# Side-chain swaps in a nanobody against a DUF2188 protein

The target is a bacterial DUF2188 domain-containing protein.

Target sequence: MSTNKHYFVEKNEGGKFAVRAQGSHHASSLHATQEEAIAEAKRLNPADHPNVERVRNVGAGPDKWRAA

Starting nanobody, numbered sequentially along the chain: EVQLLESGGGEVQPGGSLRLSCAASGFTFSDYIMSWYRQAPGKQREWVSTILKGGSTYYAESVKGRFTISRDNAKNTLYLQMSSLRAEDTAVYYCAAVDNARPTIYLEDESNYDYWGQGTLVTVKP

All structures and binding outcomes here are computed predictions, and none comes from an experiment.

## P103R

Swapping the binder's P103 for arginine in CDR3 is predicted to be strongly beneficial. The starting design has no reliable placement on the target. In the new one, R103 forms a main-chain hydrogen bond with target A32, rests against A32 and E36, and makes a salt bridge with E36. Arginine supplies both a backbone NH, which proline lacks, and a positive charge to pair with the glutamate, and either may help. This design becomes the baseline.

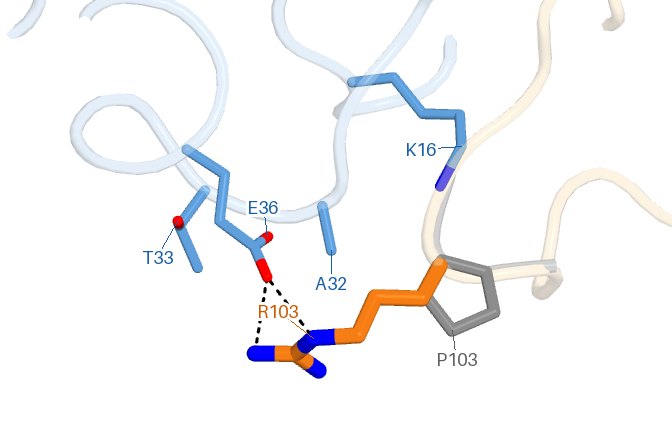
P103R near target K16, A32 and E36, with the old side chain gray, the new one orange and target residues blue. In every panel, a dashed line is a polar contact in that particular model; a bond that most other predictions lack is treated as absent in the text.

## I105A

The CDR3 swap I105A is predicted to be strongly deleterious. In the baseline, I105 lies against target K16 while its backbone hydrogen-bonds to that of target L30. With alanine, no dependable complex emerges. Alanine could make the same backbone bond, so the likely cost is the nonpolar surface that meets the lysine's long hydrocarbon stem. I105 stays.

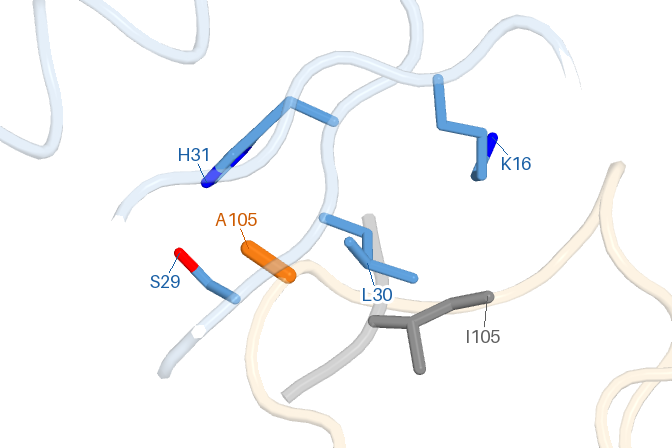
I105A, laid onto the baseline's pose, beside target K16 and L30.

## R103H, L107V and E108Q

Together, the CDR3 swaps R103H, L107V and E108Q are predicted to be strongly deleterious. The baseline pairs R103 with target E36, sets L107 against target L30 and hydrogen-bonds E108 to target H26, whereas the variant cannot be placed with confidence. Histidine, shorter than arginine and mostly uncharged, is a poor salt-bridge partner, but this design cannot separate the three effects. The baseline stands.

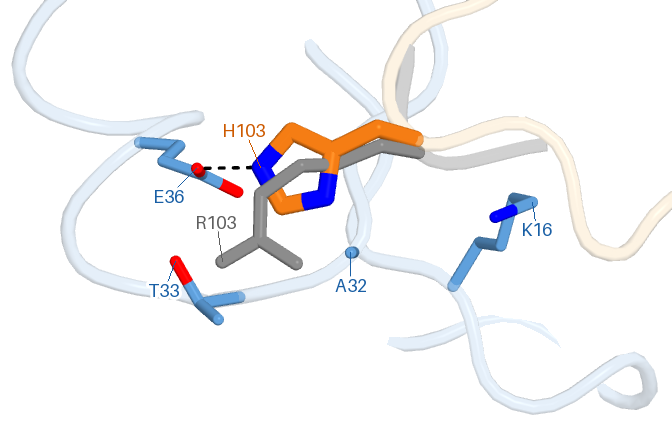
R103H with target K16, A32, T33 and E36.

## T104Y

A strongly deleterious effect is predicted for T104Y. The binder's T104, in CDR3, only grazes target L30 and H31, yet tyrosine here leaves the binding mode uncertain. Both neighbours in the loop make backbone bonds to the target, and a bulky ring between them may be hard to accommodate. The swap is dropped.

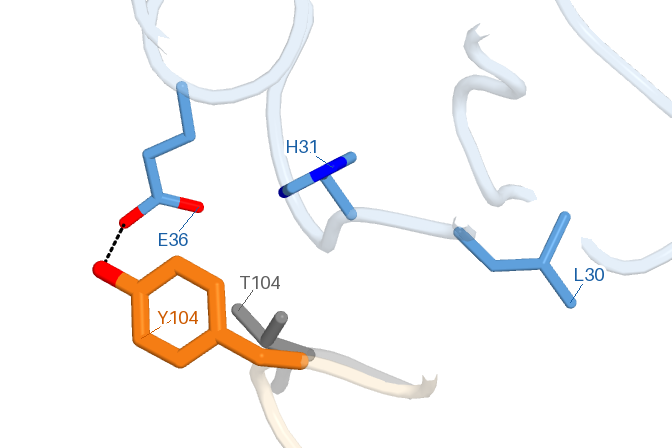
T104Y near target L30, H31 and E36.

## L107V

On its own, L107V is predicted to be beneficial. Valine sits against target L30 as leucine did, preserving a hydrophobic pairing, while the binder's L52 loses its packing with target N12. These contacts do not explain the gain, though a β-branched residue may favor an extended backbone here. The result suggests that the earlier triple swap suffered from its other changes. V107 joins the baseline.

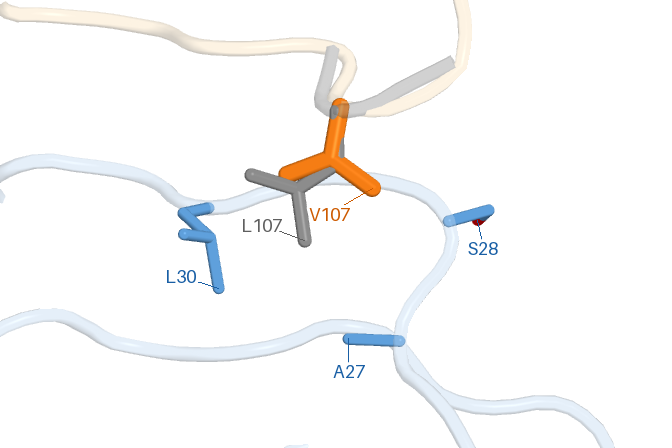
L107V beside target A27, S28 and L30.

## Y59D

In CDR2, Y59D is predicted to be neutral. Tyrosine and aspartate alike make only glancing contact with target H26. Since an aromatic ring can give way to a small acid with little effect, this side chain probably contributes little to the interface. The baseline keeps Y59.

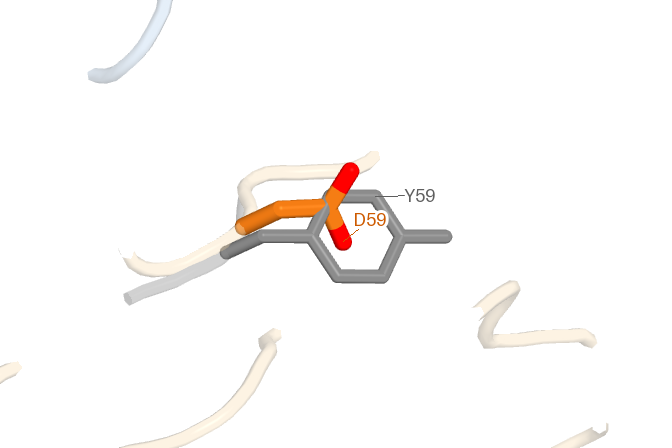
Y59D, with no target residue close enough to be drawn.

## Y58F

Removing a hydroxyl with Y58F is predicted to be deleterious. The binder's Y58, in CDR2, lies against target H26 and A27. Phenylalanine keeps only the H26 contact, and the binder's V107 also loses its packing with target L30. The hydroxyl has no identified hydrogen-bond partner on the target, so it may act indirectly by positioning the ring. Y58 is retained.

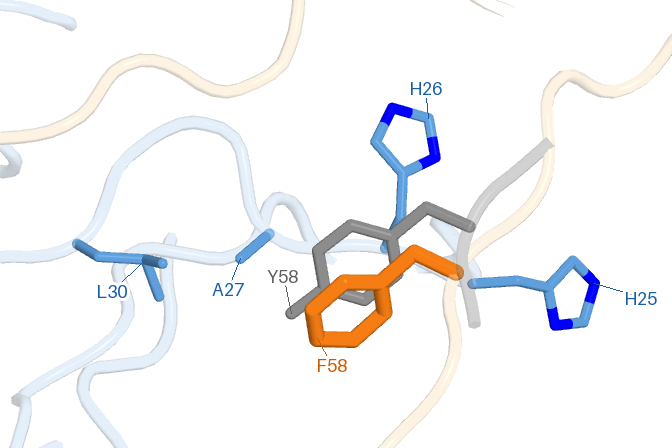
Y58F among target H25, H26, A27 and L30.

## G54S

The CDR2 swap G54S is predicted to be deleterious. Glycine brushes target E13 and G14, whereas serine presses against E13. Closer contact is therefore no guarantee of a better design. The loop may need a backbone shape that glycine adopts more easily, or there may be little room beside the target. G54 remains.

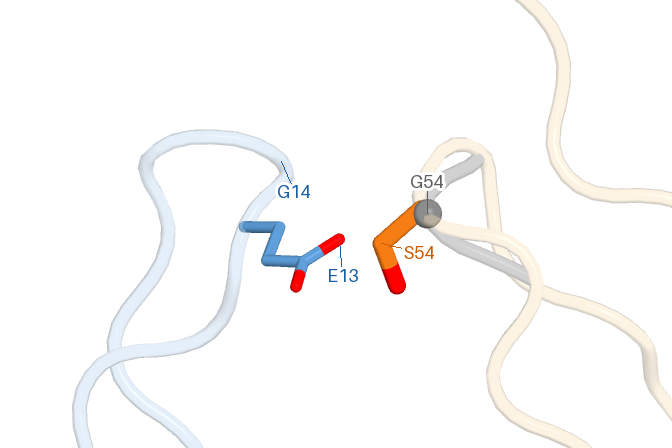
G54S next to target E13 and G14.

## T104I

For T104I, the prediction is strongly deleterious. Threonine's light contact with target L30 and H31 gives way to a complex with no reliable arrangement. Isoleucine preserves β-branching, so that feature alone is insufficient. Both isoleucine and tyrosine are larger and more hydrophobic than threonine, which suggests a need for a small polar residue. The baseline is unchanged.

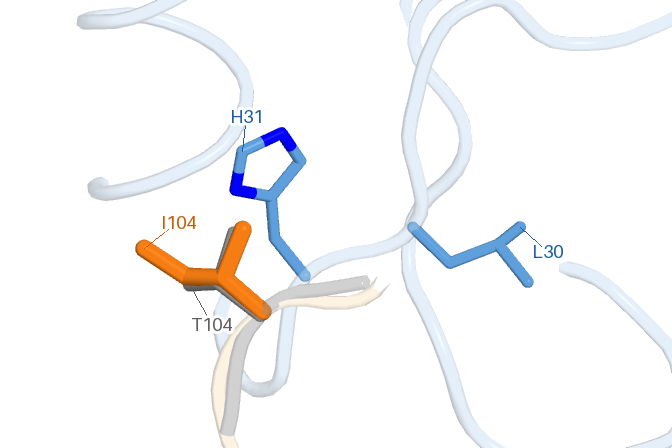
T104I beside target L30 and H31.

## N100D

Introducing an acid into CDR3 with N100D is predicted to be deleterious. N100 hydrogen-bonds to the backbone of target G14, and engages target K16 through packing and its own backbone. Aspartate keeps the K16 contacts but loses the G14 bond, probably because a carboxylate cannot donate a hydrogen bond as the amide can.

Elsewhere, the binder's R103 loses its packing with target E36. New contacts, from binder L52 to target N12 and L30 and from binder T104 to target H31, apparently do not compensate. A nearby lysine does not automatically make an acid favorable, and N100 stays.

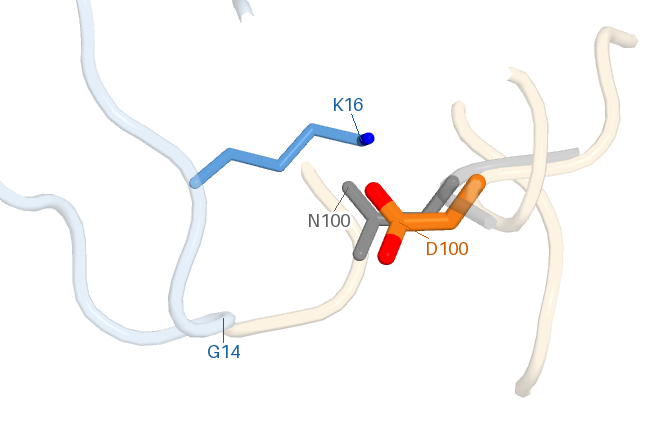
N100D with target G14 and K16.

## Y59N

The Y59N design is predicted to be neutral. Asparagine, like tyrosine, only skims target H26. This agrees with the aspartate result and points to a tolerant position at the rim of the interface. The swap is not carried forward.

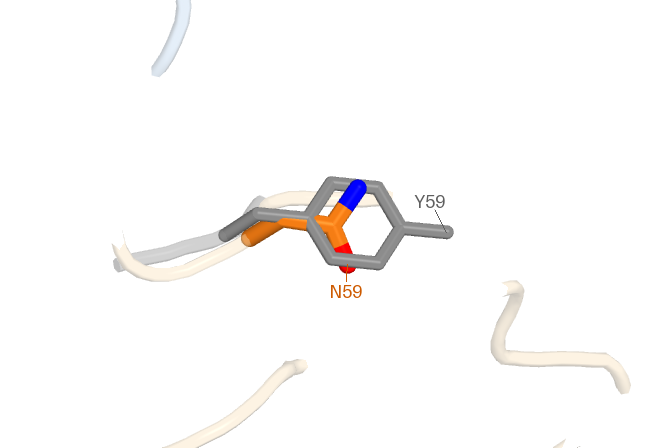
Y59N, where no target residue lies near enough to be shown.

## I33T, L52A and R103I

Combining I33T, L52A and R103I is predicted to be strongly deleterious. In the baseline, I33 of CDR1 lightly contacts target L30, and L52 of CDR2 grazes target N12 and L30. R103 does much more, with backbone bonds to target K16 and A32 and the salt bridge to E36. The variant has no trustworthy placement. Losing the arginine's charge is a plausible cause, although the other swaps may contribute. None is kept.

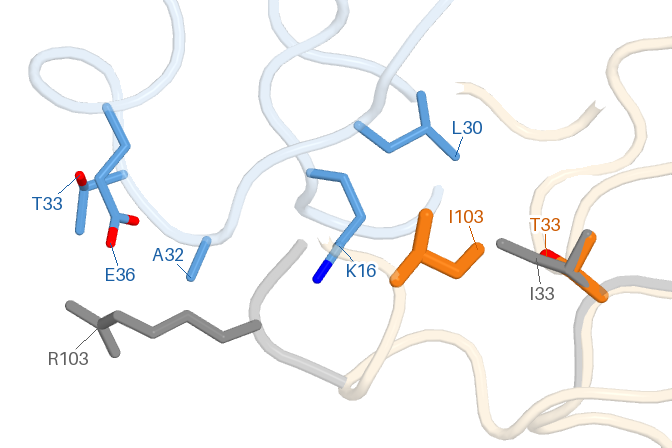
R103I and I33T, laid onto the baseline's pose, with target K16, L30, A32 and E36.

## D31N, L52I and N112S

As a set, D31N, L52I and N112S are predicted to be strongly beneficial. Binder positions 31 in CDR1 and 112 in CDR3 make no persistent target contact before or after. At position 52, leucine's faint contact with target N12 and L30 becomes firmer packing of isoleucine against N12.

Other binder residues gain contacts too. K53 forms a main-chain hydrogen bond with target G14, the S56 backbone bonds to target E13, and V107 settles against target S28. Isoleucine may seat CDR2 better along the target's loop, but no design isolates it, and removing the D31 charge or changing N112 could matter indirectly. All three swaps enter the baseline.

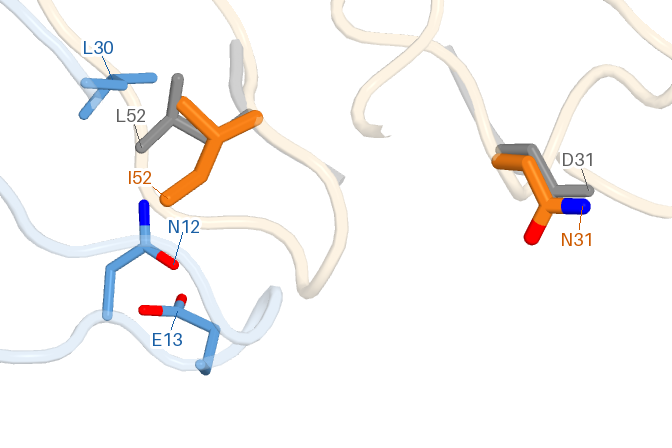
L52I and D31N, shown with target N12, E13 and L30.

## I52T, N100E and R103T

The design carrying I52T, N100E and R103T is predicted to be strongly deleterious. It alters the residues that pack against target N12, hydrogen-bond to target G14 and pair with target E36, and no convincing complex remains. T52 offers less nonpolar surface, E100 lacks the amide donor and T103 has no positive charge. Any of these could be responsible, and the baseline holds.

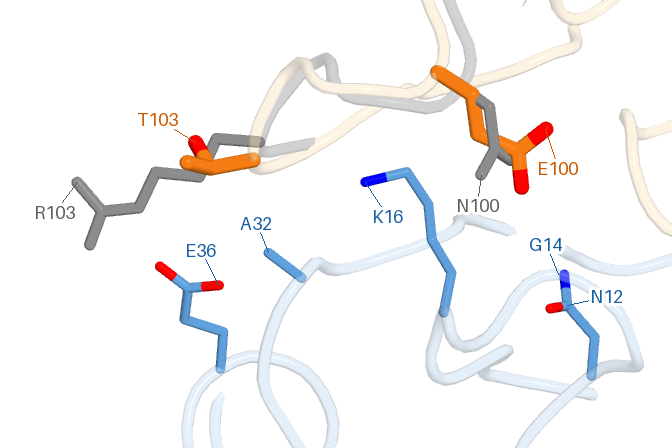
R103T and N100E with target G14, K16, A32 and E36.

## S56D, Y58F and I105V

A deleterious outcome is predicted when S56D, Y58F and I105V are made together. S56 in CDR2 hydrogen-bonds to target E13 through both backbone and side chain. Aspartate loses these bonds, perhaps through repulsion between the acids, and merely brushes target N12. V105 keeps the backbone bond to target L30 but no longer packs against K16.

Here F58 retains contact with target H26 and A27, and the binder's T104 gains a hydrogen bond to target H31. The visible losses are at positions 56 and 105, but the cost cannot be divided among the swaps. All are discarded.

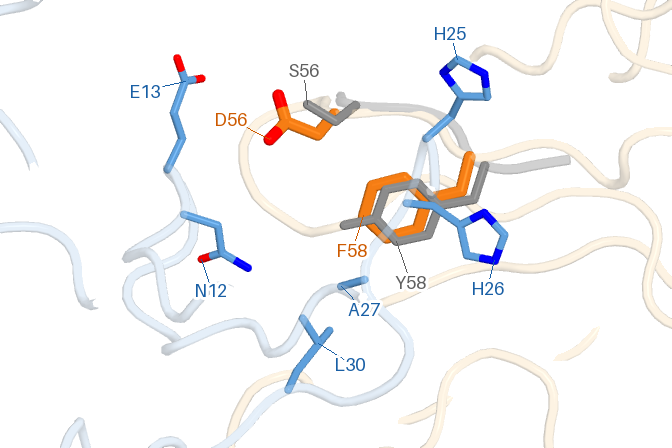
Y58F and S56D near target N12, E13, H26 and A27.

## Y58F on the current baseline

Made alone in this background, Y58F is again predicted to be deleterious. The ring keeps target H26 and loses A27. The binder also gives up the K64 hydrogen bond to target H25 and the V107 packing with target S28, although R103 gains packing with target A32. Because phenylalanine did reach A27 in the preceding design, the hydroxyl probably steadies this region without being essential for that contact. Y58 stays.

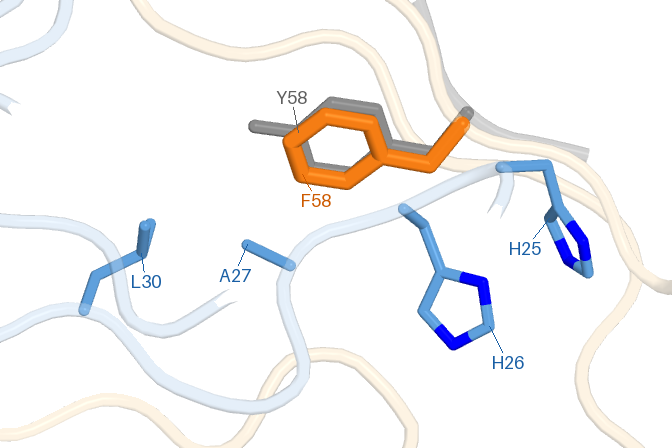
Y58F with target H25, H26, A27 and L30.

## G54N, G55Q and I105F

The swaps G54N, G55Q and I105F are jointly predicted to be strongly deleterious. Both CDR2 glycines lightly contact target E13 in the baseline, while I105 engages target K16 and L30. The variant's position on the target is unresolved. New side chains might strain the glycine-rich loop, and a rigid ring might crowd K16, but these effects are confounded. The baseline is kept.

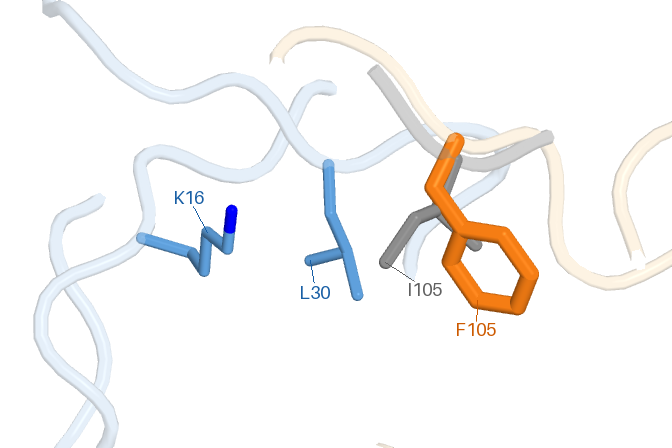
I105F beside target K16 and L30.

## S56Y

Enlarging the side chain with S56Y is predicted to be strongly deleterious. Serine's hydrogen bonds to target E13 disappear, leaving tyrosine in marginal contact with target E13 and H25. The binder's V107 also loses its packing with target S28. Tyrosine has a hydroxyl too, but presumably holds it too far from the backbone to serve the same role. S56 is retained.

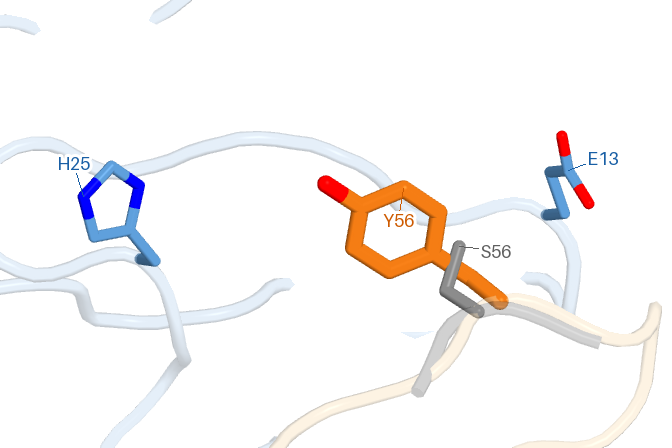
S56Y near target E13 and H25.

## I105Y

The I105Y swap is predicted to be strongly deleterious. Isoleucine's packing with target K16 and backbone bond to target L30 give way to an uncertain binding mode. Alanine and tyrosine each fare badly alone, suggesting that the site needs a medium-sized aliphatic side chain. The combined designs containing valine or phenylalanine are consistent with that reading. I105 remains.

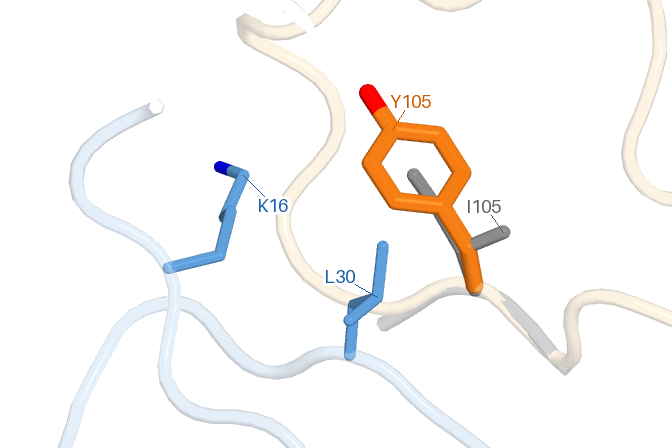
I105Y with target K16 and L30.

## The design with D31N, L52I, P103R, L107V and N112S

The best design overall carries these five swaps. Together they are predicted to be strongly beneficial relative to the start, and the interface is modelled with confidence.

Final sequence: EVQLLESGGGEVQPGGSLRLSCAASGFTFSNYIMSWYRQAPGKQREWVSTIIKGGSTYYAESVKGRFTISRDNAKNTLYLQMSSLRAEDTAVYYCAAVDNARRTIYVEDESSYDYWGQGTLVTVKP

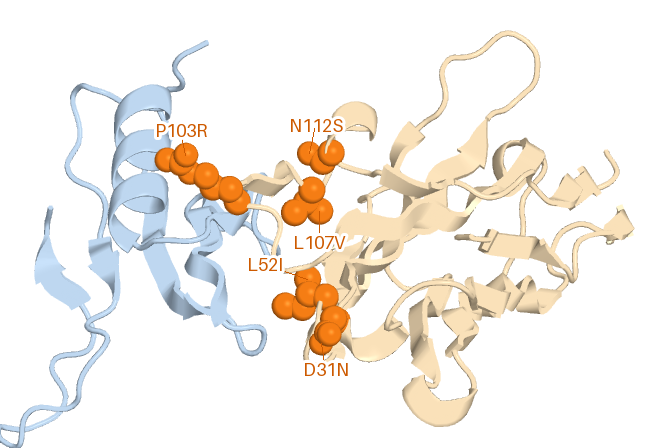
The whole final complex, with the target pale blue, the binder pale orange and side chains that differ from the start as orange spheres.

## What this target wants from a binder

The predictions favor a CDR3 that pairs its backbone with the target's, joining binder R103, I105 and V107 to target A32, L30 and S28 respectively. Along this stretch they favor arginine at 103 to meet target E36, a small polar threonine at 104, isoleucine at 105 against target K16, and valine over leucine at 107. The amide of N100 suits the backbone of target G14. Binder Y106 and E108 add hydrogen bonds to target E40 and H26, though neither is varied alone.

In CDR2, the favored pattern is glycine at 54, serine at 56 to bond with target E13, and tyrosine at 58 against target H26 and A27. Isoleucine at 52 meets target N12, with its benefit seen only alongside N31 and S112. The K53 backbone bonds to target G14, while framework W47 and K64 contact target H26 and H25. Position 59 tolerates aspartate or asparagine.

The predictions argue against proline at 103, larger hydrophobic residues at 104, tiny or aromatic residues at 105, and an acid at 100. In CDR2, they discourage adding a side chain at 54, adding bulk or possibly negative charge at 56, and removing the hydroxyl at 58.